Client: The target is a putative acetyltransferase from Bacillaceae. Its site mixes charged side chains, hydrophobic patches and exposed backbone, so a binder must cover greasy surface while satisfying the polar groups it takes out of water.

Target sequence: MISFVKNDKNKIEIEKKIFNSNMEYNLIAFSKKQLKTKDILDQYSESKKLKTERYLVKKDGIYIGILEYGMVSPRTRKPWLSLLIIDKQYHREGLAKEAYNTFENQMKDRQIDRIQIAVHAVNKKAFVFWTKLGFKTYDQRMLEGHQFYSLEKQLNSTEMK

Starting minibinder, 65 residues: MSRRERRAKALIDLMVREAGGEADEIRAYLEDLFEENFEKDPAAFVHRLVRIHLKYFLGFVDLDD

Modelled complex:
């Protein structure tokens, strides 16, 4: 069973391990392969000021990933998912989907009616993953020479088969 | 002013314009970051602003599964 554990300074080394198992993500997001403690502390400070909630993803007593979301995006004023990263040793086990579904159910329980994300246009694997989960493109932008798709999913209380 | 300083200030202005009703709070935060960090490493600071824009304003999510 997936659960979410609120971040705190006692979890920084766990978060560093999770990020640093994902060196390709780190190069894209931070322009370096390995993150230091300061990089995690900077993210905690940003999360506080930009009003996101950040969690470790826990399954069967093990921390497997990090999830971060906000309720009121500065740009769109809508809820958005800003981070979902799984420790590389647990990749290809469907855990990203399981974590997202757990998160989505919590948002439905809070009567949240949509979630927004953005993905790199060149990341076809991510695009397929999110569209299979029911996200649909609503915008596309160019930033710093890179194309991004903005996607959203409307959340309805429907019984899953 | 330098090209990097112009770029950093342009990114701050862009995010403030996107922030709508939170524009004053966002500007104060980003200008404080600029004052504390830009002179120490201008290139790294510009990269940090791009990451903040992507993650918190555009909702960028990376999937590595």
């Amino acid at each position: 069973m997936i659960s979410f554990v609120k971040n705190d300074k006692n979890k920084i080394e766990i978060e560093k391990k999770i990020f640093n198992s994902n060196m390709e993500y780190n190069l894209i997001a931070f322009s370096k392969k390995q993150l230091k403690t300061k990089d995690i502390l900077d993210q905690y400070s940003e999360s506080k000021k930009l009003k996101t909630e950040r969690y470790l993803v826990k399954k069967d007593g093990i921390y497997i990933g990090i999830l971060e979301y906000g309720m009121v995006s500065p740009r769109t004023r809508k809820p958005w998912l800003s981070l979902l990263i799984i420790d590389k040793q647990y990749h290809r086990e469907g855990l990203a989907k399981e974590a997202y579904n757990t998160f989505e159910n919590q948002m439905k329980d809070r009567q949240i009616d949509r979630i927004q994300i953005a993905v790199h246009a060149v990341n076809k694997k991510a695009f397929v993953f999110w569209t299979k989960l029911g996200f649909k493109t609503y915008d596309q932008r160019m930033l710093e020479g890179h194309q991004f798709y903005s996607l959203e999913k409307q959340l309805n209380s429907t019984e899953m088969k | 002013m330098s090209r990097r300083e112009r770029r950093a200030k342009a990114l701050i202005d862009l995010m403030v314009r996107e922030a709508g009703g939170e524009a004053d709070e966002i500007r104060a935060y980003l200008e404080d970051l600029f004052e504390e960090n830009f002179e120490k490493d201008p290139a790294a600071f510009v990269h940090r602003l791009v990451r903040i824009h992507l993650k918190y304003f555009l909702g960028f999510v990376d999937l590595d599964d």

Consultant: The structures, and every verdict on whether binding rises, falls or holds, are computed rather than measured. Each design is compared with the parent, the best one so far, and only an improvement is carried forward.

Client: How does E18Q compare with the starting parent?

Consultant: It probably matches it. Glu18, in the binder's first helix, lies against target Arg75 and forms a salt bridge with target Arg141. Glutamine keeps the packing and gives up the bridge, so that charge pair seems dispensable.

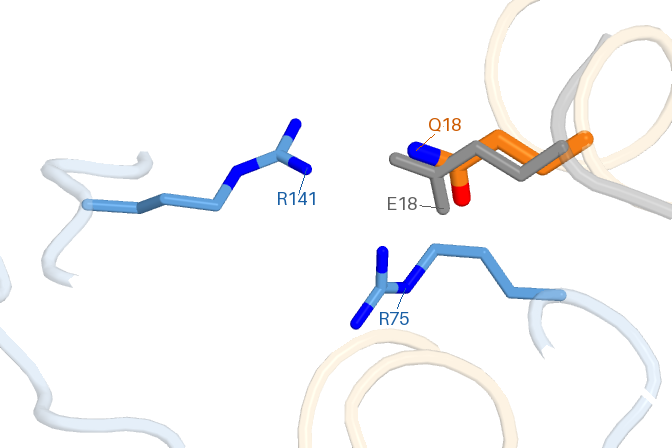
E18Q beside target Arg75 and Arg141, with the old side chain gray, the new one orange and target residues blue. Here and below, any dashes link polar atoms that lie close in one sampled model; some don't hold up in repeat predictions, and the text doesn't count them.

Client: Imagine the parent with only F60D changed. How does its affinity compare?

Consultant: Predicted affinity is roughly unchanged. In the binder's tail, Phe60 rests against target Ala118, Val119, His120 and Phe148. Aspartate exchanges that packing for a hydrogen bond to His120, which may offset the lost hydrophobic contact.

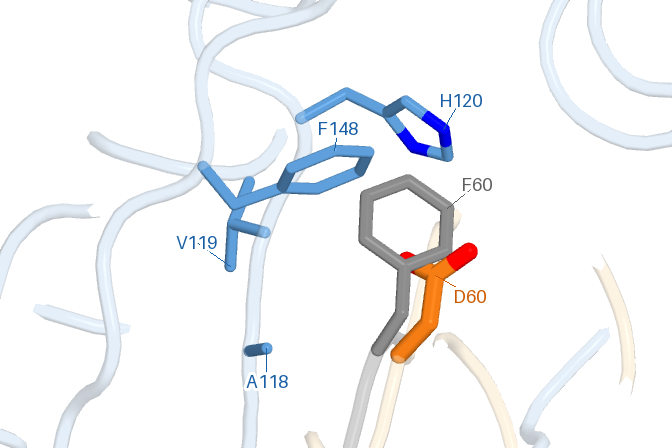
F60D with target Ala118, Val119, His120 and Phe148.

Client: Does L11V weaken binding?

Consultant: No, predicted binding looks unaffected. Leu11, in the binder's first helix, only grazes target Glu144, and the smaller valine does likewise. There appears to be little contact to lose.

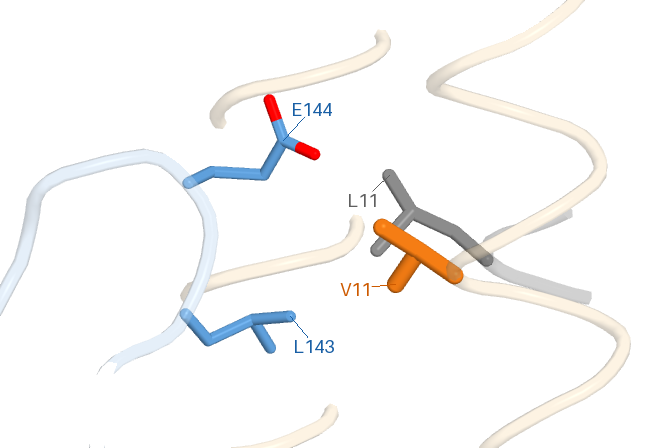
L11V near target Leu143 and Glu144.

Client: Explain what Y56I does to binding.

Consultant: It is predicted to impair it. Tyr56, in the binder's third helix, nestles among target Glu46, Ser47, Leu50 and Thr52 and hydrogen-bonds to target Glu68. Isoleucine keeps Leu50 and picks up target Pro74 and a backbone hydrogen bond with target Ser73, but loses the other partners. It probably lacks the reach and polar tip that this pocket favors.

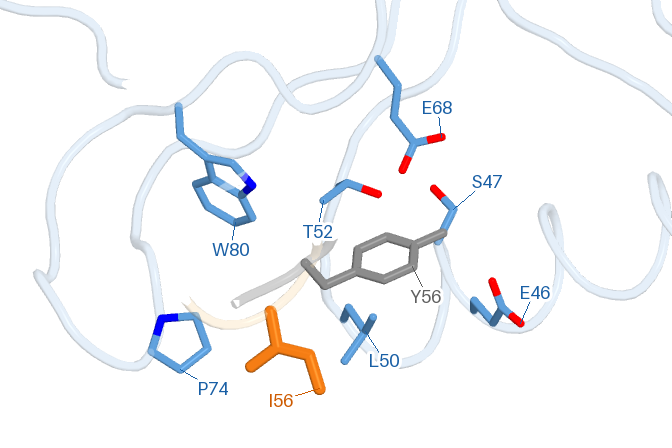
Y56I among target Glu46, Ser47, Leu50, Thr52, Glu68 and Pro74.

Client: What consequence does Y29R have?

Consultant: Essentially none for predicted binding. Tyr29, in the binder's second helix, leans on target Lys49 and Leu50. Arginine stays against Lys49 and hydrogen-bonds to its backbone, but leaves Leu50 and brings positive charge near target Lys51. These effects may cancel.

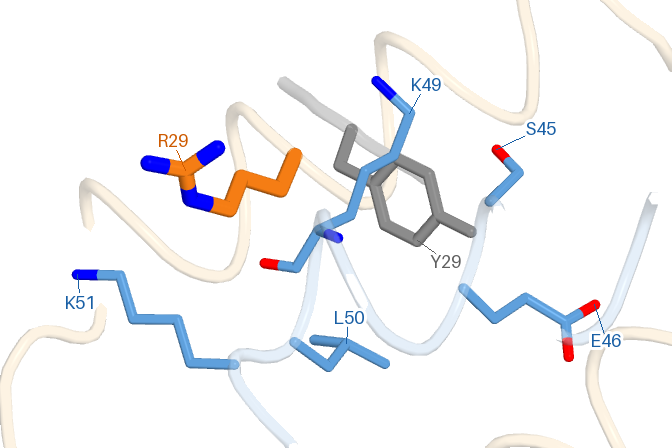
Y29R beside target Lys49, Leu50 and Lys51.

Client: Evaluate F57L against the parent.

Consultant: It probably underperforms. Phe57, in the binder's third helix, sits against target Pro74 and makes a backbone hydrogen bond with target Arg75. Leucine loses both and only brushes target Ala118 and Val119, suggesting a shifted pose. Aromatic faces pack well against proline, and that may hold this segment in place.

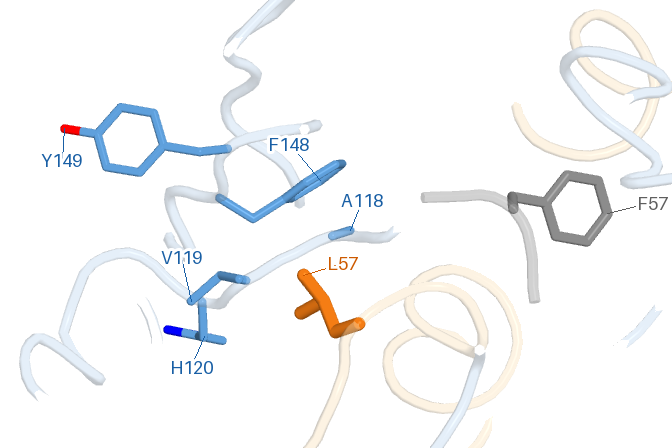
F57L, with the old binder laid onto the new pose, near target Ala118, Val119, His120 and Phe148.

Client: Suppose the only difference is G20R. What happens to affinity?

Consultant: Predicted affinity is much higher, and this design becomes the parent. Gly20, in the loop after the binder's first helix, has no lasting target contact. Arginine lies along target Arg75 and Arg77, and its backbone hydrogen-bonds to that of target Pro74. With arginines for neighbors, the gain presumably comes from packing and backbone pairing rather than charge attraction. Farther off, binder His47 meets target Ser31, and binder Asp62 bonds to target Asn123.

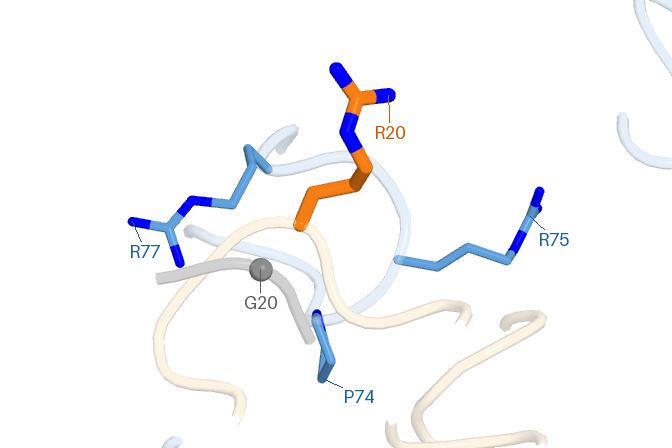
G20R with target Pro74, Arg75 and Arg77.

Client: Does L11F weaken binding of this new parent?

Consultant: No, modelled binding holds steady. Where binder Leu11 skims target Glu144, phenylalanine reaches target Leu143, while binder Glu18 loses its packing against target Arg75. Neither a smaller nor a larger hydrophobic residue seems to matter here.

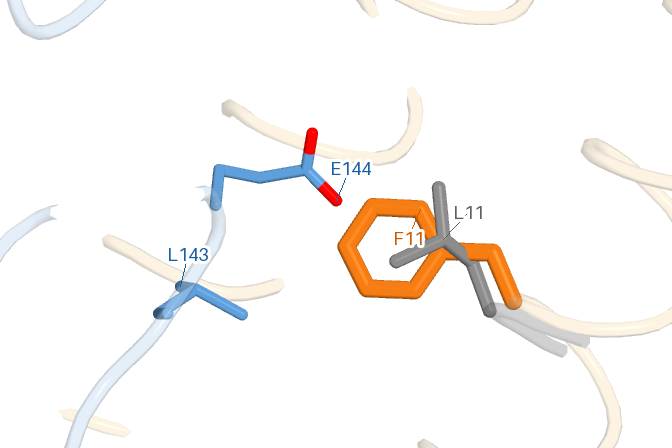
L11F near target Leu143 and Glu144.

Client: What does Y56K do to binding?

Consultant: It is expected to leave it unchanged. Like the tyrosine, binder Lys56 touches target Glu46 and Leu50. It also hydrogen-bonds to target Ser47 and Thr52 and forms a salt bridge with target Glu68, which binder Lys55 gives up. Set beside isoleucine, this suggests that length and a polar end matter more than a ring.

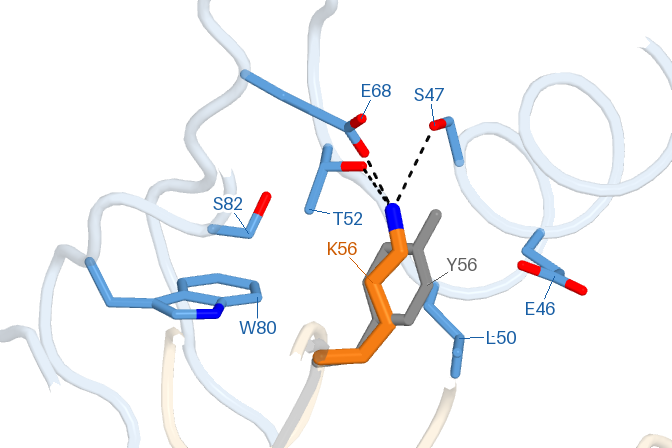
Y56K among target Glu46, Ser47, Leu50, Thr52 and Glu68.

Client: What follows from I52G?

Consultant: Predicted binding becomes far weaker. Ile52, in the binder's third helix, presses against target Glu46. The glycine design cannot be placed reliably on the target, so its contacts offer no explanation. Removing the side chain and loosening the helix are both plausible causes.

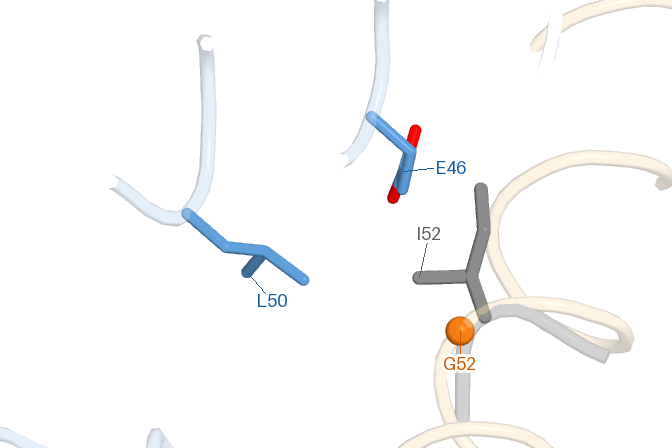
I52G with target Glu46 and Leu50.

Client: How does R7E fare against the parent?

Consultant: It probably performs about equally. Arg7, in the binder's first helix, forms a salt bridge with target Glu144, whereas glutamate finds no stable partner. Tolerance of a full charge reversal suggests the bridge contributes little.

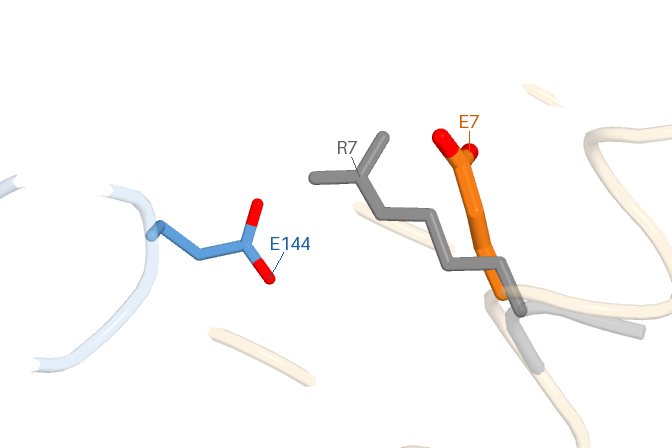
R7E near target Glu144.

Client: Picture the parent with F60M. Where does its affinity stand?

Consultant: Predicted affinity is higher, so G20R+F60M becomes the parent. Before the edit, binder Phe60 touches target Tyr25, Ile28, Val119, His120 and Phe148. Methionine leaves Tyr25 and Ile28, keeps the rest and adds target Ala118. Next door, binder Val61 gains a backbone hydrogen bond with target Trp130, and binder Asp62 bonds to His120. The flexible side chain may let the tail settle while retaining the packing that aspartate forfeits.

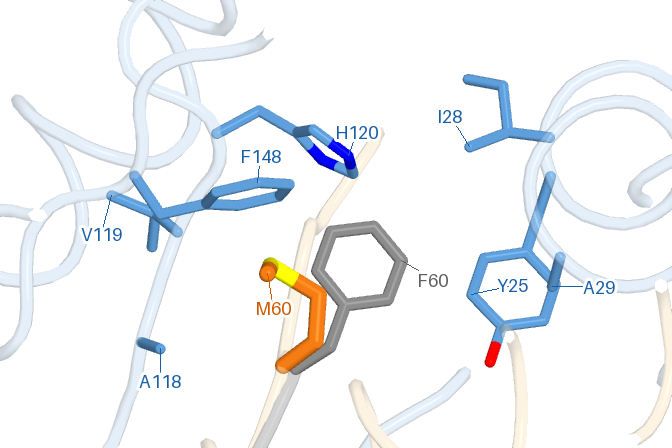
F60M among target Tyr25, Ile28, Ala118, Val119, His120 and Phe148.

Client: Does D65N weaken binding?

Consultant: No, computed binding is about the same. The binder's terminal residue touches target Ala96 as either aspartate or asparagine, so its side-chain charge seems unimportant.

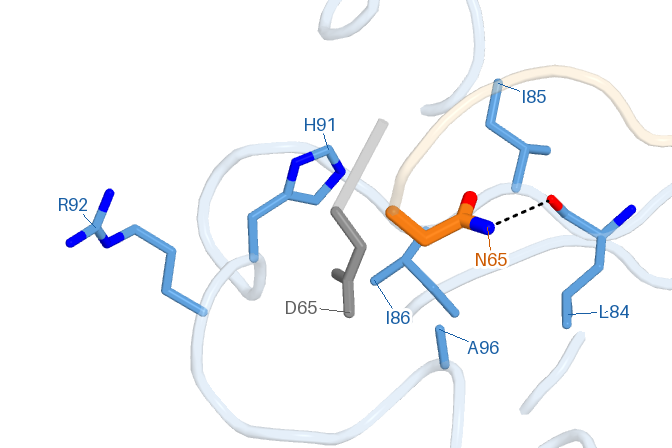
D65N near target Leu84, His91, Arg92 and Ala96.

Client: Explain the effect of F57I.

Consultant: It is predicted to impair binding severely. In this parent, binder Phe57 covers target Pro74 and Arg75. Isoleucine keeps Pro74 and the backbone hydrogen bond with Arg75, but no longer packs against that arginine. The binder's tail also loses hydrogen bonds to target His120 and Trp130. The local change hardly explains so large a drop, though together with leucine it points to a need for the flat ring.

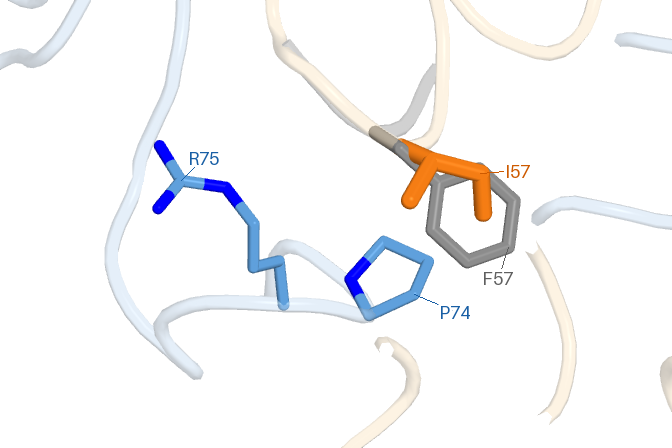
F57I beside target Pro74 and Arg75.

Client: What does V61P mean for binding?

Consultant: Binding is expected to weaken. Binder Val61 tucks among target Leu81, Ser82, Leu83, Ile117 and Trp130, with backbone hydrogen bonds to target Ala118 and Trp130. Proline keeps most of the packing but neither bond, and binder Asp62 lets go of target His120. Proline has no amide hydrogen and restricts the backbone, which likely disrupts pairing with the target's strand.

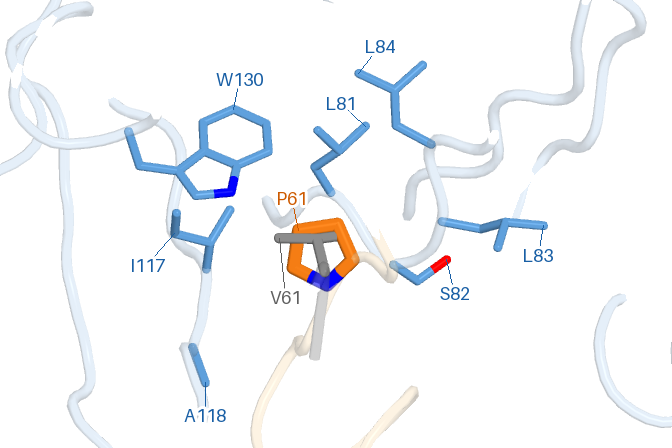
V61P among target Leu81, Leu83, Ile117, Ala118 and Trp130.

Client: Assess A19L relative to the parent.

Consultant: It probably does worse. Binder Ala19, in the loop beside Arg20, lightly touches target Pro74. Leucine packs against that proline, and binder Ile26 gains contact with target Leu50 and Pro74. Added contacts do not explain a loss; perhaps the bulk strains the loop.

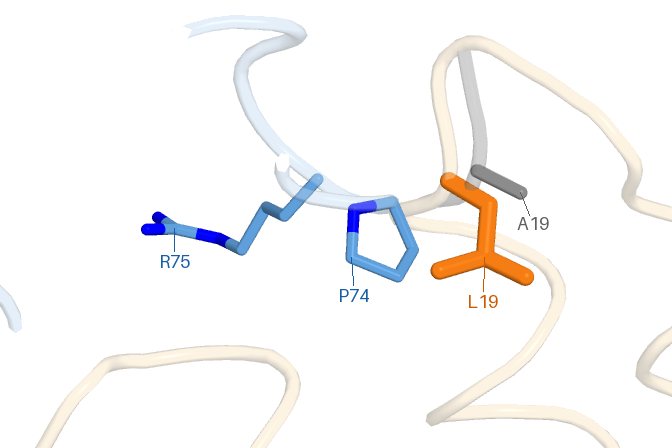
A19L beside target Pro74 and Arg75.

Client: If a design differs only by E18Y, how does its affinity compare?

Consultant: Predicted affinity is lower. Like binder Glu18, tyrosine lies against target Arg75, but it cannot form the salt bridge with target Arg141. Glutamine loses that bridge harmlessly in the starting design, so the ring's bulk is a likelier cause, though the contacts do not settle it.

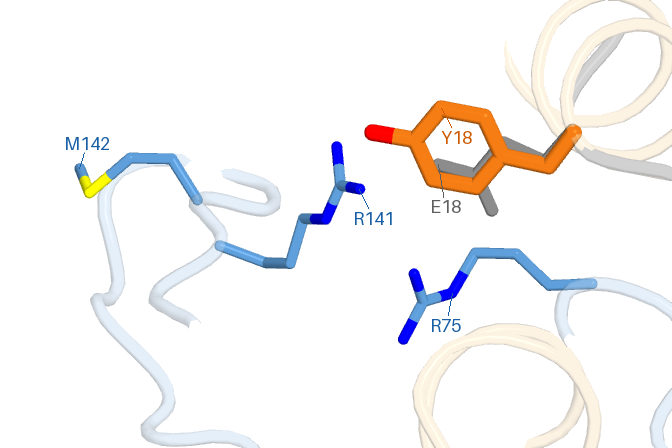
E18Y with target Arg75, Arg141 and Met142.

Client: Does D65W weaken binding?

Consultant: No, it looks unaffected in the prediction. Binder Asp65 touches only target Ala96. Tryptophan adds target Leu84, Ile86, Phe129 and Trp130, plus backbone pairing with target Arg92. Meanwhile binder Leu63 loses Phe129 and binder Met60 loses target Ala118, so the tail may be trading one fit for another.

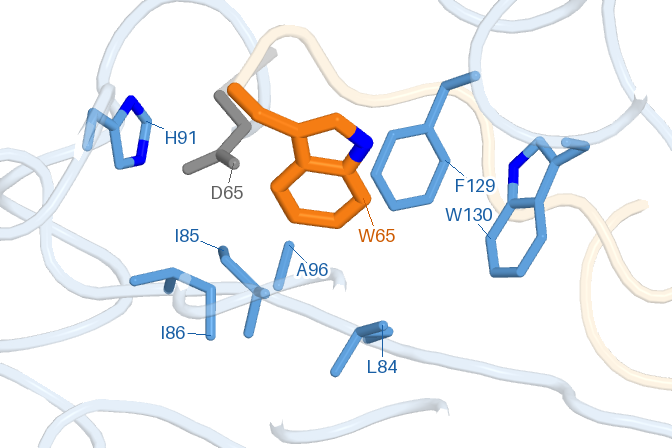
D65W among target Leu84, Ile86, Ala96, Phe129 and Trp130.

Client: Describe what L58I does to binding.

Consultant: It leaves predicted binding unchanged. Leu58, at the end of the binder's third helix, contacts target Leu143 and Phe148. Isoleucine keeps Phe148 and swaps Leu143 for target Arg75, apparently an even exchange between similarly sized hydrophobic residues.

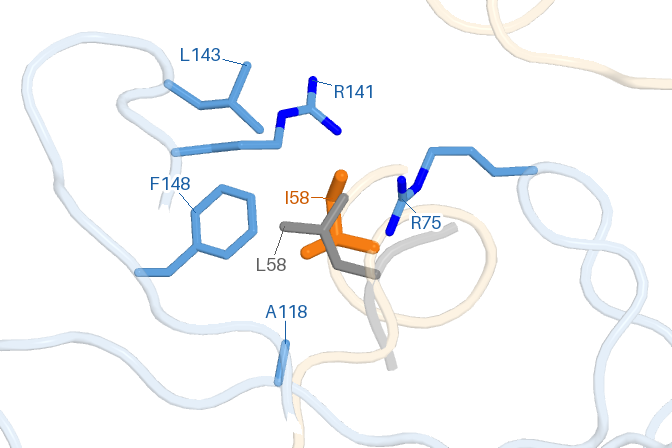
L58I with target Arg75, Leu143 and Phe148.

Client: Which design comes out best overall?

Consultant: G20R+F60M, which is predicted to bind far better than the start and has a confidently modelled interface.

Its sequence: MSRRERRAKALIDLMVREARGEADEIRAYLEDLFEENFEKDPAAFVHRLVRIHLKYFLGMVDLDD

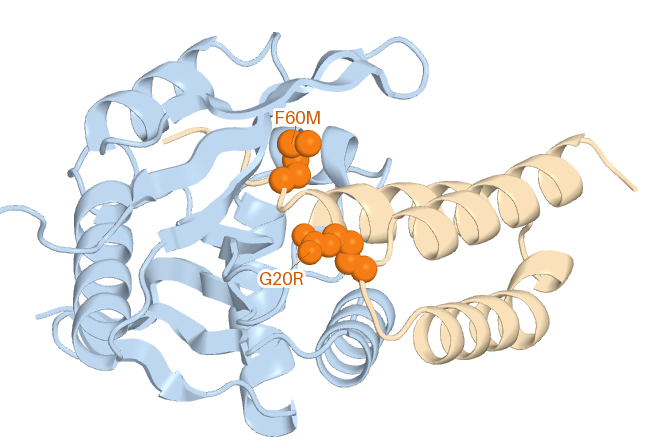
The whole complex, with the target pale blue, the binder pale orange and the G20R+F60M side chains as orange spheres.

Client: What does this target want from a binder?

Consultant: The predictions favor an interface carried by the binder's third helix and tail, supported by the loop after its first helix. On the third helix, they favor Ile52 against target Glu46, an aromatic ring at 57 against target Pro74 and Arg75, and a long, polar-tipped residue at 56, tyrosine or lysine, reaching target Glu68. In the tail, they favor flexible, hydrophobic methionine at 60 and valine at 61, with its backbone free to pair with target Ala118. In the loop, they favor small alanine at 19 and arginine at 20, lying along target Arg75 and Arg77.

They disfavor glycine at binder position 52, isoleucine at 56, leucine or isoleucine at 57, proline at 61, leucine at 19 and tyrosine at 18. Binder positions 7, 11, 29, 58 and 65 tolerate the replacements considered, and extra contact alone is no assurance of stronger predicted binding.